The target is cytochrome c-554 from Rhodobacterales.

Target sequence: MKLSALSVAAILAGTVLVQAQDADEVPAVVEARHGIMYNFSYSLSTLGDMAKGEVEYDAELAQAAADRLVTMSDINQTGLWPEGTSSEEIEASRALPAIWENMDDFLSGFGDLHEASMAMAEVAGDGQSALGAQMQGIGRSCGGCHEDYRMSNN

Starting minibinder sequence: MLEDLTNEELAELLDELYEEIRELSDDPDDQVAIAAFRGYNPDTSSKEQFIEAVEYMEKLLESVK

The predicted pose of the binder on its target:
Amino acid sequence: MKLSALSVAAILAGTVLVQAQDADEVPAVVEARHGIMYNFSYSLSTLGDMAKGEVEYDAELAQAAADRLVTMSDINQTGLWPEGTSSEEIEASRALPAIWENMDDFLSGFGDLHEASMAMAEVAGDGQSALGAQMQGIGRSCGGCHEDYRMSNN
Amino acid sequence: MLEDLTNEELAELLDELYEEIRELSDDPDDQVAIAAFRGYNPDTSSKEQFIEAVEYMEKLLESVK
């Protein structure tokens, strides 16, 4: 199977890539999920570094990070979690099969993060001390979901 | 026992766990989890909140080693 010809055909066929994945290739949907989490981590790191005083507090940047969390926690998840993209099928995926057994509960975790993010967005511009209290609510939202639905390395 | 630590000691432990996990893992899921716990404060957070956070972070550290 020649890589150059099949790469073009596989891209055009879409569904073949999901079913015939090479162990070294990461499917686009898994990469999309990673991109969502990178946006969360960058925004939370911005707020966390300010809350700890490691980076100087900036009300505009804090507000922007909080607003991004609000938006990203409320994106449409339809199509991002197709069956067959768990850690059992895809080496790069850390998504446990339990997600697909408990989809409503899994998705409610983004709803919880959205509520915590809105609480942060209400106060993020009010000063450094306002950030800390709201980070705790976000932490509980993230921790619960990852405990149930993220694959452990050990 | 974590109950024997002061909130200040628990806050220091949480910061140490944060730095260690950040160094060991580039996975965005791990990065989200550790960033979310940066808001704990020994003056305003309860001992129970700190213990829950530390236990979660210790479990996360084991998963990335």

Every structure and binding effect described here was predicted by computation, not measured.

The first step changed the binder's Asp30 to Gly and Tyr56 to Phe. Asp30 had formed salt bridges with the target's Arg94 and Arg150, and Tyr56 had rested against target Gly143. The pair was a predicted impairment to binding, so the starting design remained the template, the best design so far and the basis for the next replacements. The variant could not be placed reliably on the target. Losing a carboxylate between arginines was a plausible cause, but the missing tyrosine hydroxyl may also have mattered.

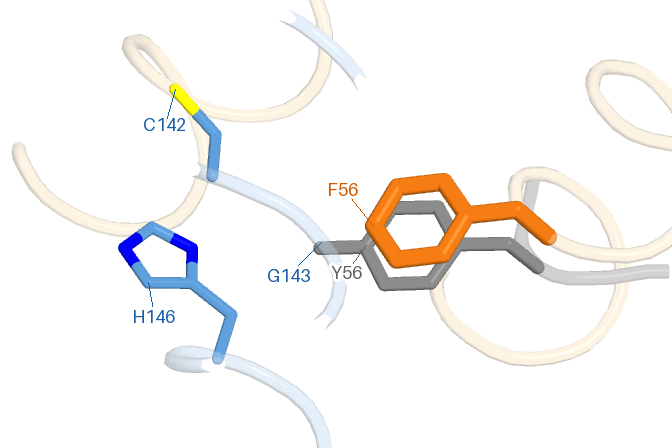
Tyr56 to Phe near target Cys142, Gly143 and His146, with the old side chain gray, the new one orange and target residues blue. These views use one predicted model apiece and draw its polar contacts as dashes; the text follows the consensus of the predictions, so the two can differ.

Step 2 changed Tyr40 to Met, at a binder loop position that lay against target Gln136. The predicted effect on binding was essentially null, and the template stood. Methionine kept that contact, while the binder's Ser45 and Gln49 lost their hydrogen bonds to Gln136 and new packing appeared nearby. Gains and losses may have cancelled.

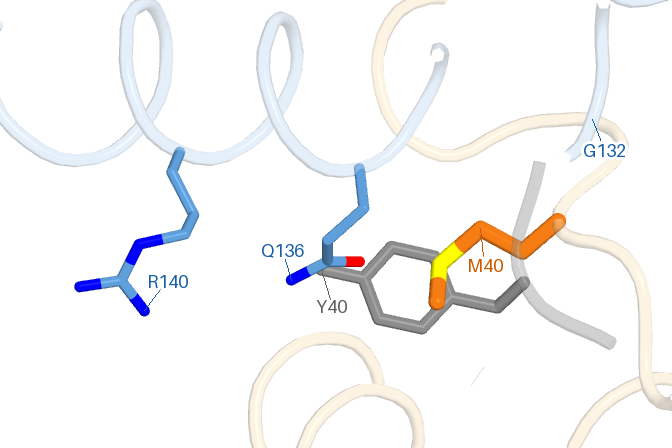
Tyr40 to Met near target Gly132, Gln136 and Arg140.

Step 3 combined Pro28 to Tyr, Ala33 to Lys, Phe37 to Trp and Val64 to Ser. Pro28 had nestled against target His34, Met37 and Tyr38, and Phe37 against target Gly139; Ala33 and Val64 had only grazed target His146 and Asn153, respectively. This binder was predicted to bind far more weakly than the template and was dropped. No dependable arrangement emerged. Enlarging three side chains along the binder's second helix may have crowded the interface.

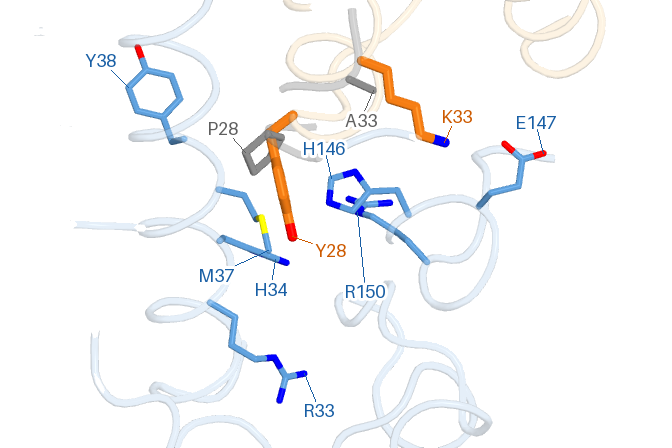
Pro28 to Tyr and Ala33 to Lys near target His34, Met37, Tyr38 and His146.

Step 4 made Asp27 to Glu, Phe37 to Met, Lys59 to Asp and Glu62 to Asp. In order, the old residues had engaged the target's Arg94 by a salt bridge, Gly139 by packing, Glu147 by a salt bridge and Asn154 by a backbone hydrogen bond. The variant was expected to bind about as well as the template, which stayed. Glu27 and Met37 preserved their predecessors' roles, whereas Asp59 and Asp62 largely let go, suggesting that those third-helix contacts were not essential.

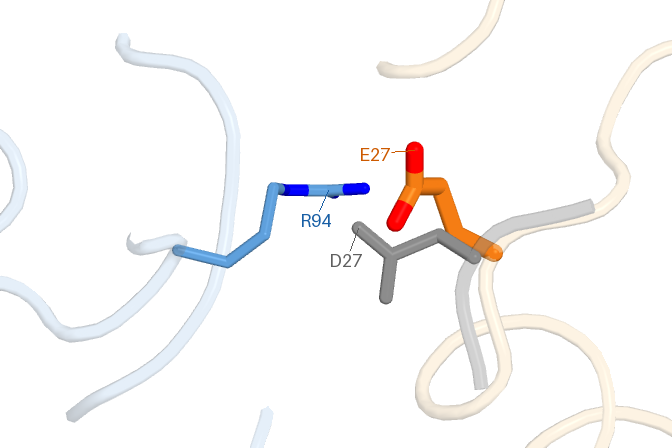
Asp27 to Glu beside target Arg94.

Step 5 introduced Ala33 to Ile, Ala35 to Phe and Asn41 to Asp. Ala33 had brushed target His146, Ala35 had met target Leu44, and Asn41 had lacked a steady partner. Predicted affinity increased, and the variant became the template. Ile33 now pressed against target Cys142 and His146, Phe35 spread across target Ser41, Leu44 and Ser45, and Asp41 just reached target Gly132. The larger hydrophobic groups probably filled space that alanine had left empty, although no replacement was tested alone.

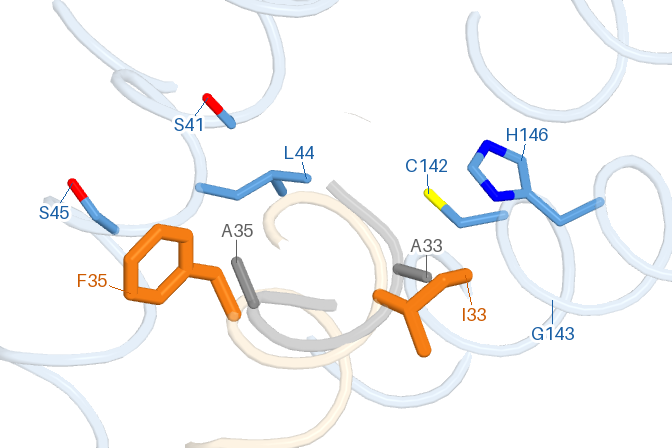
Ala35 to Phe and Ala33 to Ile near target Ser41, Leu44, Ser45, Cys142 and His146.

Step 6 changed Phe37 to Tyr and Gly39 to Ala. Phe37 had covered target Gly139, while Gly39 had made only glancing contacts, including with target Gly48 and Met135. The result was a predicted improvement in binding and was adopted as the template. Tyr37 added a hydrogen bond to the backbone of Gly139, and Ala39 settled against Met135. Either could have helped: glycine leaves the target's backbone accessible to a hydroxyl, and alanine adds nonpolar surface while favoring a helix.

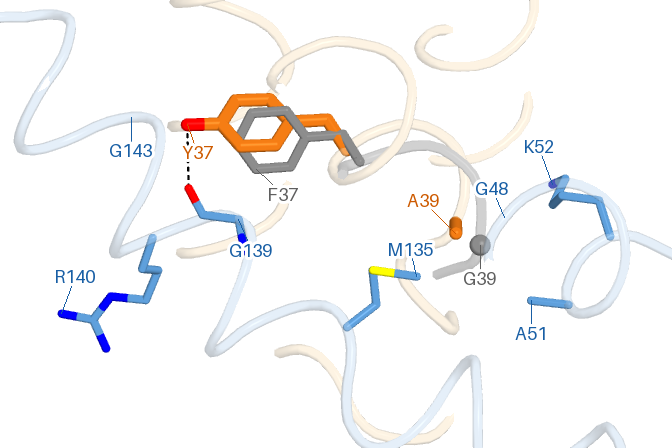
Gly39 to Ala and Phe37 to Tyr near target Gly48, Met135, Gly139 and Arg140.

Step 7 was Asp29 to Ser. The aspartate had leaned on target His146 and Arg150 and made a backbone hydrogen bond with His146. The computed effect on binding was unfavorable, and the template was retained. Serine kept the hydrogen bond but lost the packing, and the binder's Val32 slipped away from target Met37. In this setting, the shorter side chain may have left the start of the helix less well supported.

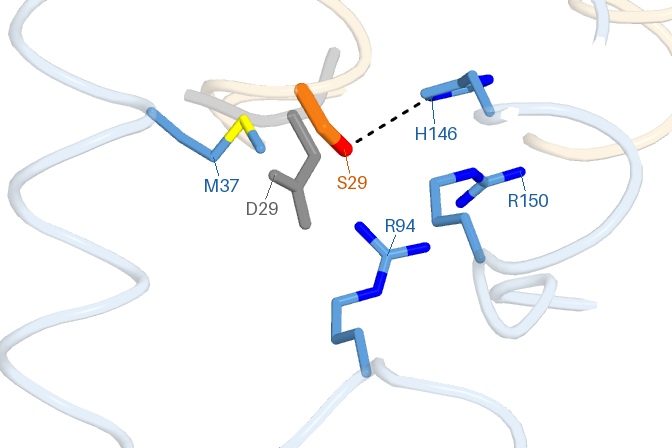
Asp29 to Ser near target Met37, Arg94, His146 and Arg150.

Step 8 changed Gln49 to Arg in the binder's third helix, where glutamine had lain against target Gln136. This binder was predicted to bind more weakly than the template and was set aside. Arg49 lay against target Arg140 instead, so repulsion between positive charges was the likely cost.

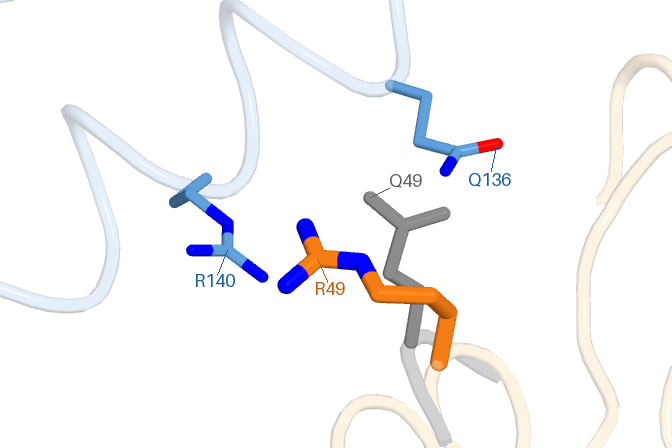
Gln49 to Arg near target Gln136 and Arg140.

Step 9 paired Ile33 to Tyr with Ala36 to Leu. Ile33 had fitted against target Cys142 and His146, and Ala36 against target Met135. The variant was expected to bind far less avidly than the template and was discarded. Its position on the target was uncertain. Both sites faced a target helix closely, so one or both of the larger side chains may have held the helices apart.

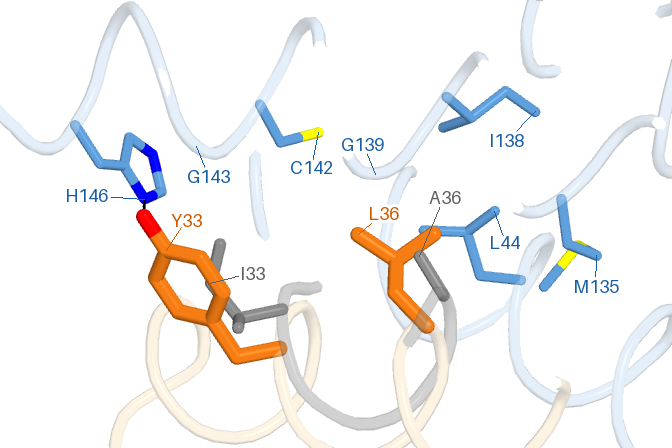
Ile33 to Tyr and Ala36 to Leu near target Met135, Ile138, Cys142 and His146.

Step 10 made only Ala36 to Gly, removing the methyl group that met target Met135. Modelled affinity decreased, leaving the template unchanged. Glycine merely skimmed target Met135, Gln136 and Gly139, and the binder lost both the Tyr37 hydrogen bond and the Ala39 contact with Met135. The methyl group probably filled a small space and steadied the helix around it.

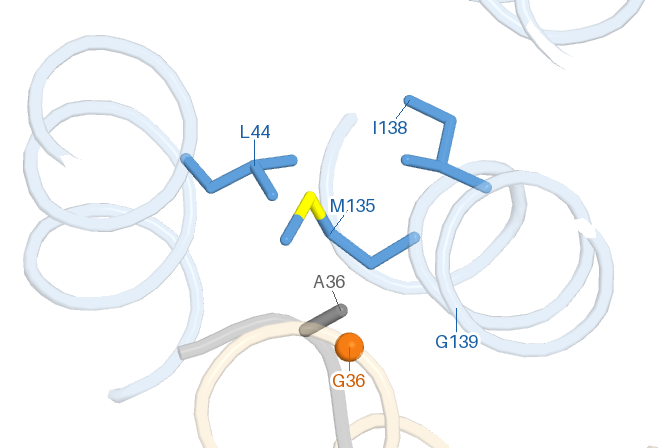
Ala36 to Gly near target Leu44, Met135, Ile138 and Gly139.

Step 11 combined Asp41 to His and Glu62 to Gln. In the template, Asp41 had sat against target Gly132, and Glu62 had had only slight contact with target Asn154. The predicted impairment to binding was large, and neither replacement was kept. His41 found no steady partner, while Gln62 behaved much like glutamate. This pointed toward position 41, though the small change in contacts did not explain the size of the effect.

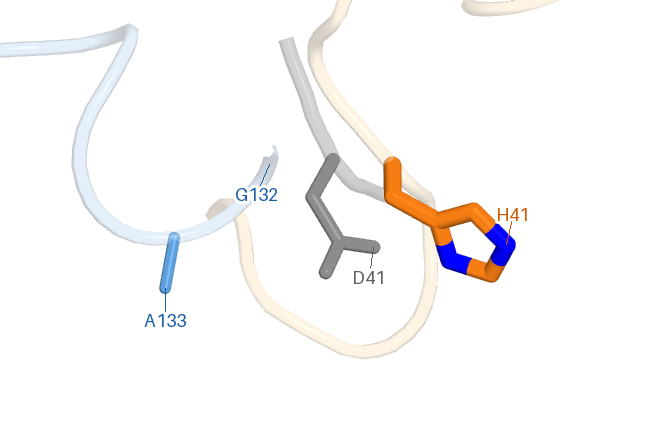
Asp41 to His near target Gly132 and Ala133.

Step 12 returned to Tyr40 to Met. By now the tyrosine had come to lie across target Met135, Gln136 and Gly139, with a hydrogen bond to the Gln136 backbone. The predicted effect on binding was favorable, giving a new template. Met40 kept contact with Met135 and Gln136, the binder's Ala36 shifted onto target Ile138, and its Tyr37 bonded to the backbone of target Arg140. Flexible methionine may have let the remodelled helix settle better. Since the same replacement had been neutral in step 2, its value apparently depended on the intervening changes.

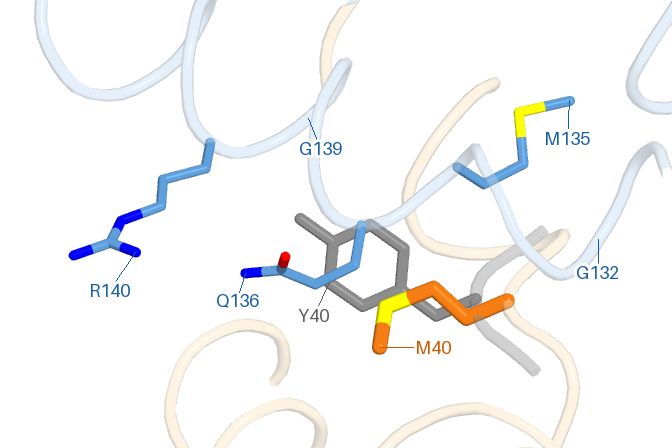
Tyr40 to Met near target Met135, Gln136, Gly139 and Arg140.

Step 13 repeated Asp29 to Ser, with the aspartate still contacting target His146 and Arg150. This binder was predicted to bind about as strongly as the template, which remained in place. Ser29 made only faint contacts, and the binder's Asp30 gained a hydrogen bond to His146. That bond had also appeared in step 7, so it could not explain the milder outcome. Unlike then, Val32 held on to target Met37, perhaps reflecting a better seated helix.

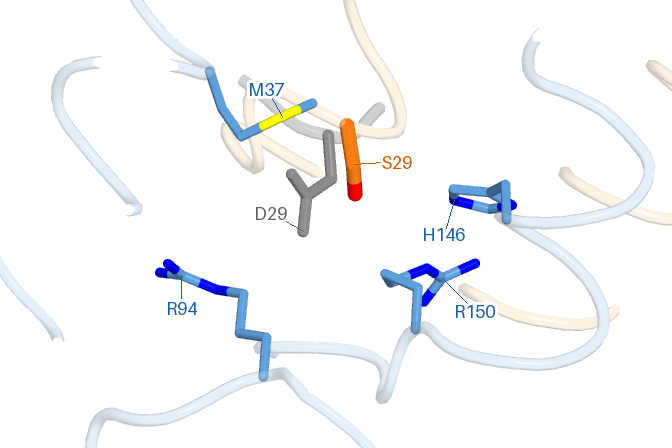
Asp29 to Ser near target Met37, Arg94, His146 and Arg150.

Step 14 joined Asp29 to Ser with Asp26 to Lys, Ser45 to Val and Lys65 to Gln. Asp29 had contacted target His146 and Arg150, while the other three had only brushed target Tyr38, Gln136 and Asn154, respectively. The variant was predicted to bind more avidly than the template and succeeded it. Val45 fitted against Gln136, and new hydrogen bonds linked binder Asp41 to target Gly132, and binder Asp30 and Tyr56 to His146. Lys26 and Gln65 stayed peripheral. As Ser29 alone had been neutral, the gain probably required its companions, with Val45 the most evident candidate.

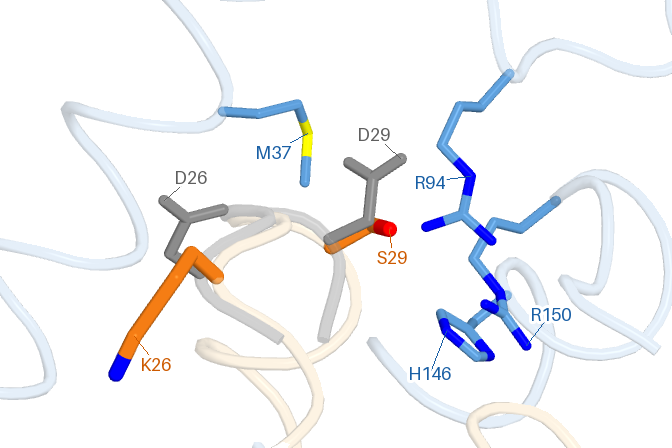
Asp29 to Ser and Asp26 to Lys, with target Met37, Arg94, His146 and Arg150.

Step 15 made Asp15 to Glu, Asp27 to Leu, Phe35 to Met and Asp41 to Val. Asp15 and Asp27 had formed salt bridges with target Lys52 and Arg94, respectively. Phe35 had covered target Ser41, Leu44 and Ser45, and Asp41 had bonded backbone to backbone with target Gly132. Predicted affinity fell sharply, and the template stood. The modelling gave no trustworthy binding arrangement. Giving up a salt bridge, an aromatic ring and the loop aspartate together may have removed too much support.

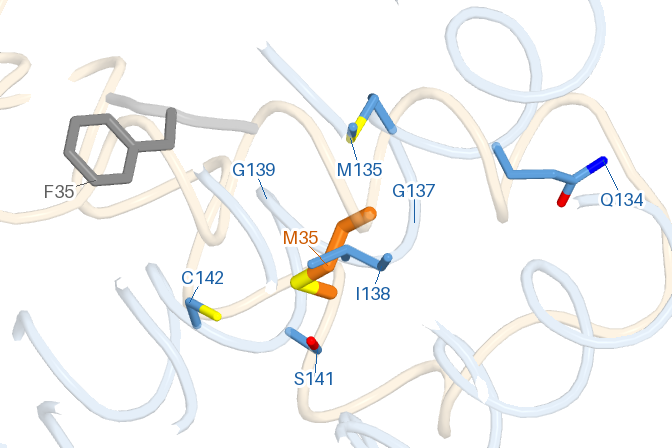
Phe35 to Met, with the variant laid onto the earlier design's pose, near target Met135, Ile138, Gly139 and Cys142.

Step 16 introduced Pro28 to Trp, Ile33 to Asn, Lys59 to Tyr and Glu62 to Tyr. In order, the old residues had met the target at Met37 and Tyr38; at Cys142, Gly143 and His146; at Glu147; and at Asn154. The combination was predicted to impair binding severely and was not carried forward. Trp28 reached along the target helix from Tyr38 to Ser45, and binder Gln31 lost its hold on target Ser41. Asn33 no longer met His146, Tyr59 gave up the salt bridge, and Tyr62 kept the backbone bond. Bulk at 28 and polarity at 33 were plausible causes, since losing that salt bridge had been tolerated in step 4.

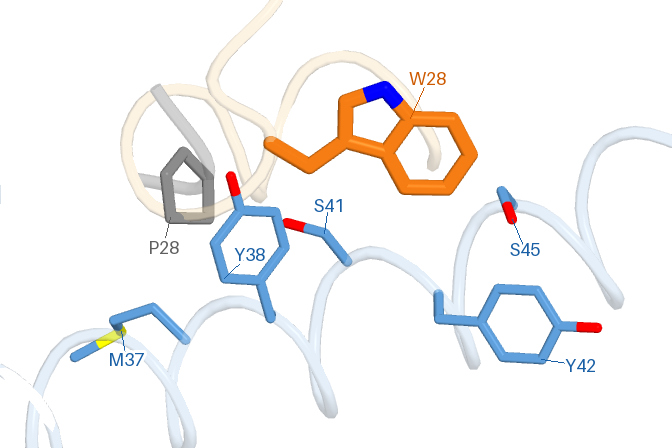
Pro28 to Trp near target Met37, Tyr38, Ser41, Tyr42 and Ser45.

Step 17 combined Asp27 to Gln, Ala36 to Val, Glu52 to Asp and Ser63 to Tyr. Asp27 and Glu52 had paired with target Arg94 and Arg140, Ala36 had touched target Ile138, and Ser63 had hydrogen-bonded with target Arg150, Ser152 and Asn153. The computed effect on binding was strongly unfavorable, so the template was kept. No reliable complex was obtained. The lost charge at 27 and added bulk at 36 echoed steps 15 and 9, but neither was isolated.

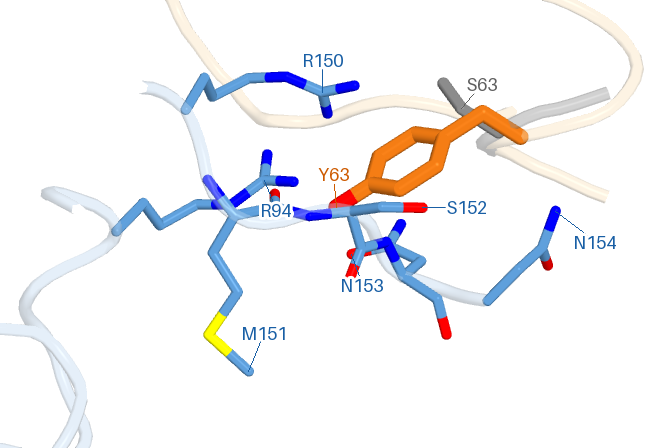
Ser63 to Tyr, with the variant laid onto the earlier design's pose, near target Arg150, Ser152, Asn153 and Asn154.

Step 18 made Lys26 to Gly, Phe35 to Val, Val45 to Leu and Gln65 to Leu. Phe35 had spanned target Ser41, Leu44 and Ser45, Val45 had met target Gln136, and Lys26 and Gln65 had grazed target Tyr38 and Asn154. This binder was predicted to bind far more weakly than the template and was dropped. Leu45 added contact with target Ala133, but Val35 and binder Gln31 both lost target Ser41. Removing the ring probably loosened this side of the interface, though the other replacements could have contributed.

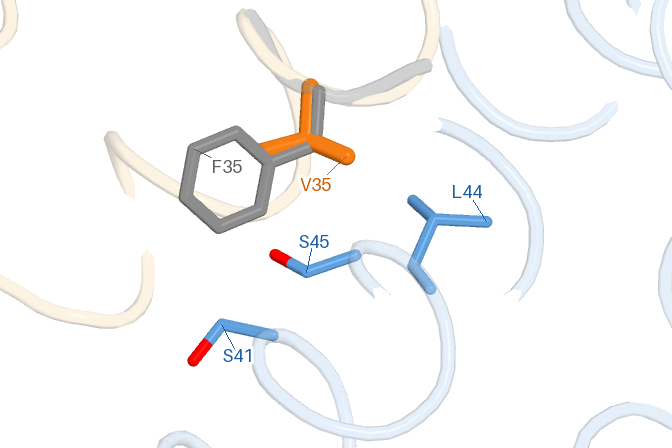
Phe35 to Val near target Ser41, Leu44 and Ser45.

The best design overall was that of step 14, which accumulated the replacements of steps 5, 6, 12 and 14. It had a confidently modelled interface and was predicted to bind far better than the starting design.

Final sequence: MLEDLTNEELAELLDELYEEIRELSKDPSDQVIIFAYRAMDPDTVSKEQFIEAVEYMEKLLESVQ

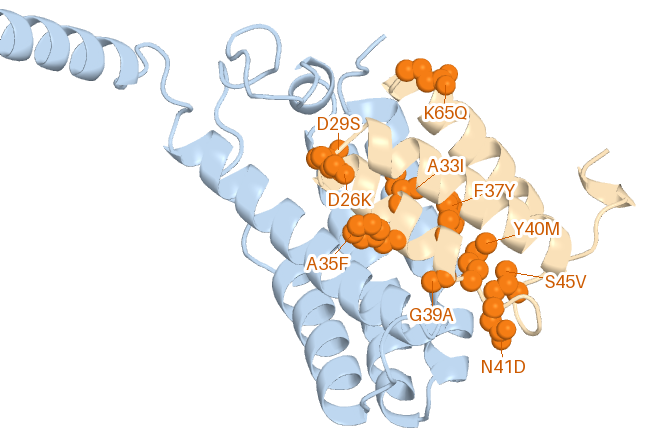
The final complex, with the target pale blue, the binder pale orange and side chains that differ from the start as orange spheres.

For this target, the predictions favored a closely fitted binder helix with a largely hydrophobic face. Val32 lay against target Met37, Phe40, Leu44 and Cys142, Ile33 against target Cys142 and His146, and Phe35 over target Leu44. Small alanines suited positions 36 and 39, facing target Ile138 and Met135, and Tyr37 offered a ring and a hydroxyl to the target backbone around Gly139. Once these were in place, Met40 and probably Val45 suited the surface around target Gln136.

Around this core, the favored designs set acidic residues at 27 and 30 against target Arg94 and Arg150, and at 15 and 52 against target Lys52 and Arg140. They also kept Arg38 paired with target Asp49 and Glu54, and Asp41 beside target Gly132. The clearest things to avoid, from single replacements, were glycine at 36 and arginine at 49, near target Arg140. Combined replacements argued more tentatively against bulky residues at 28 or 36, anything large or polar at 33, and losing the ring at 35, the aspartate at 41 or the negative charge at 27 or 30.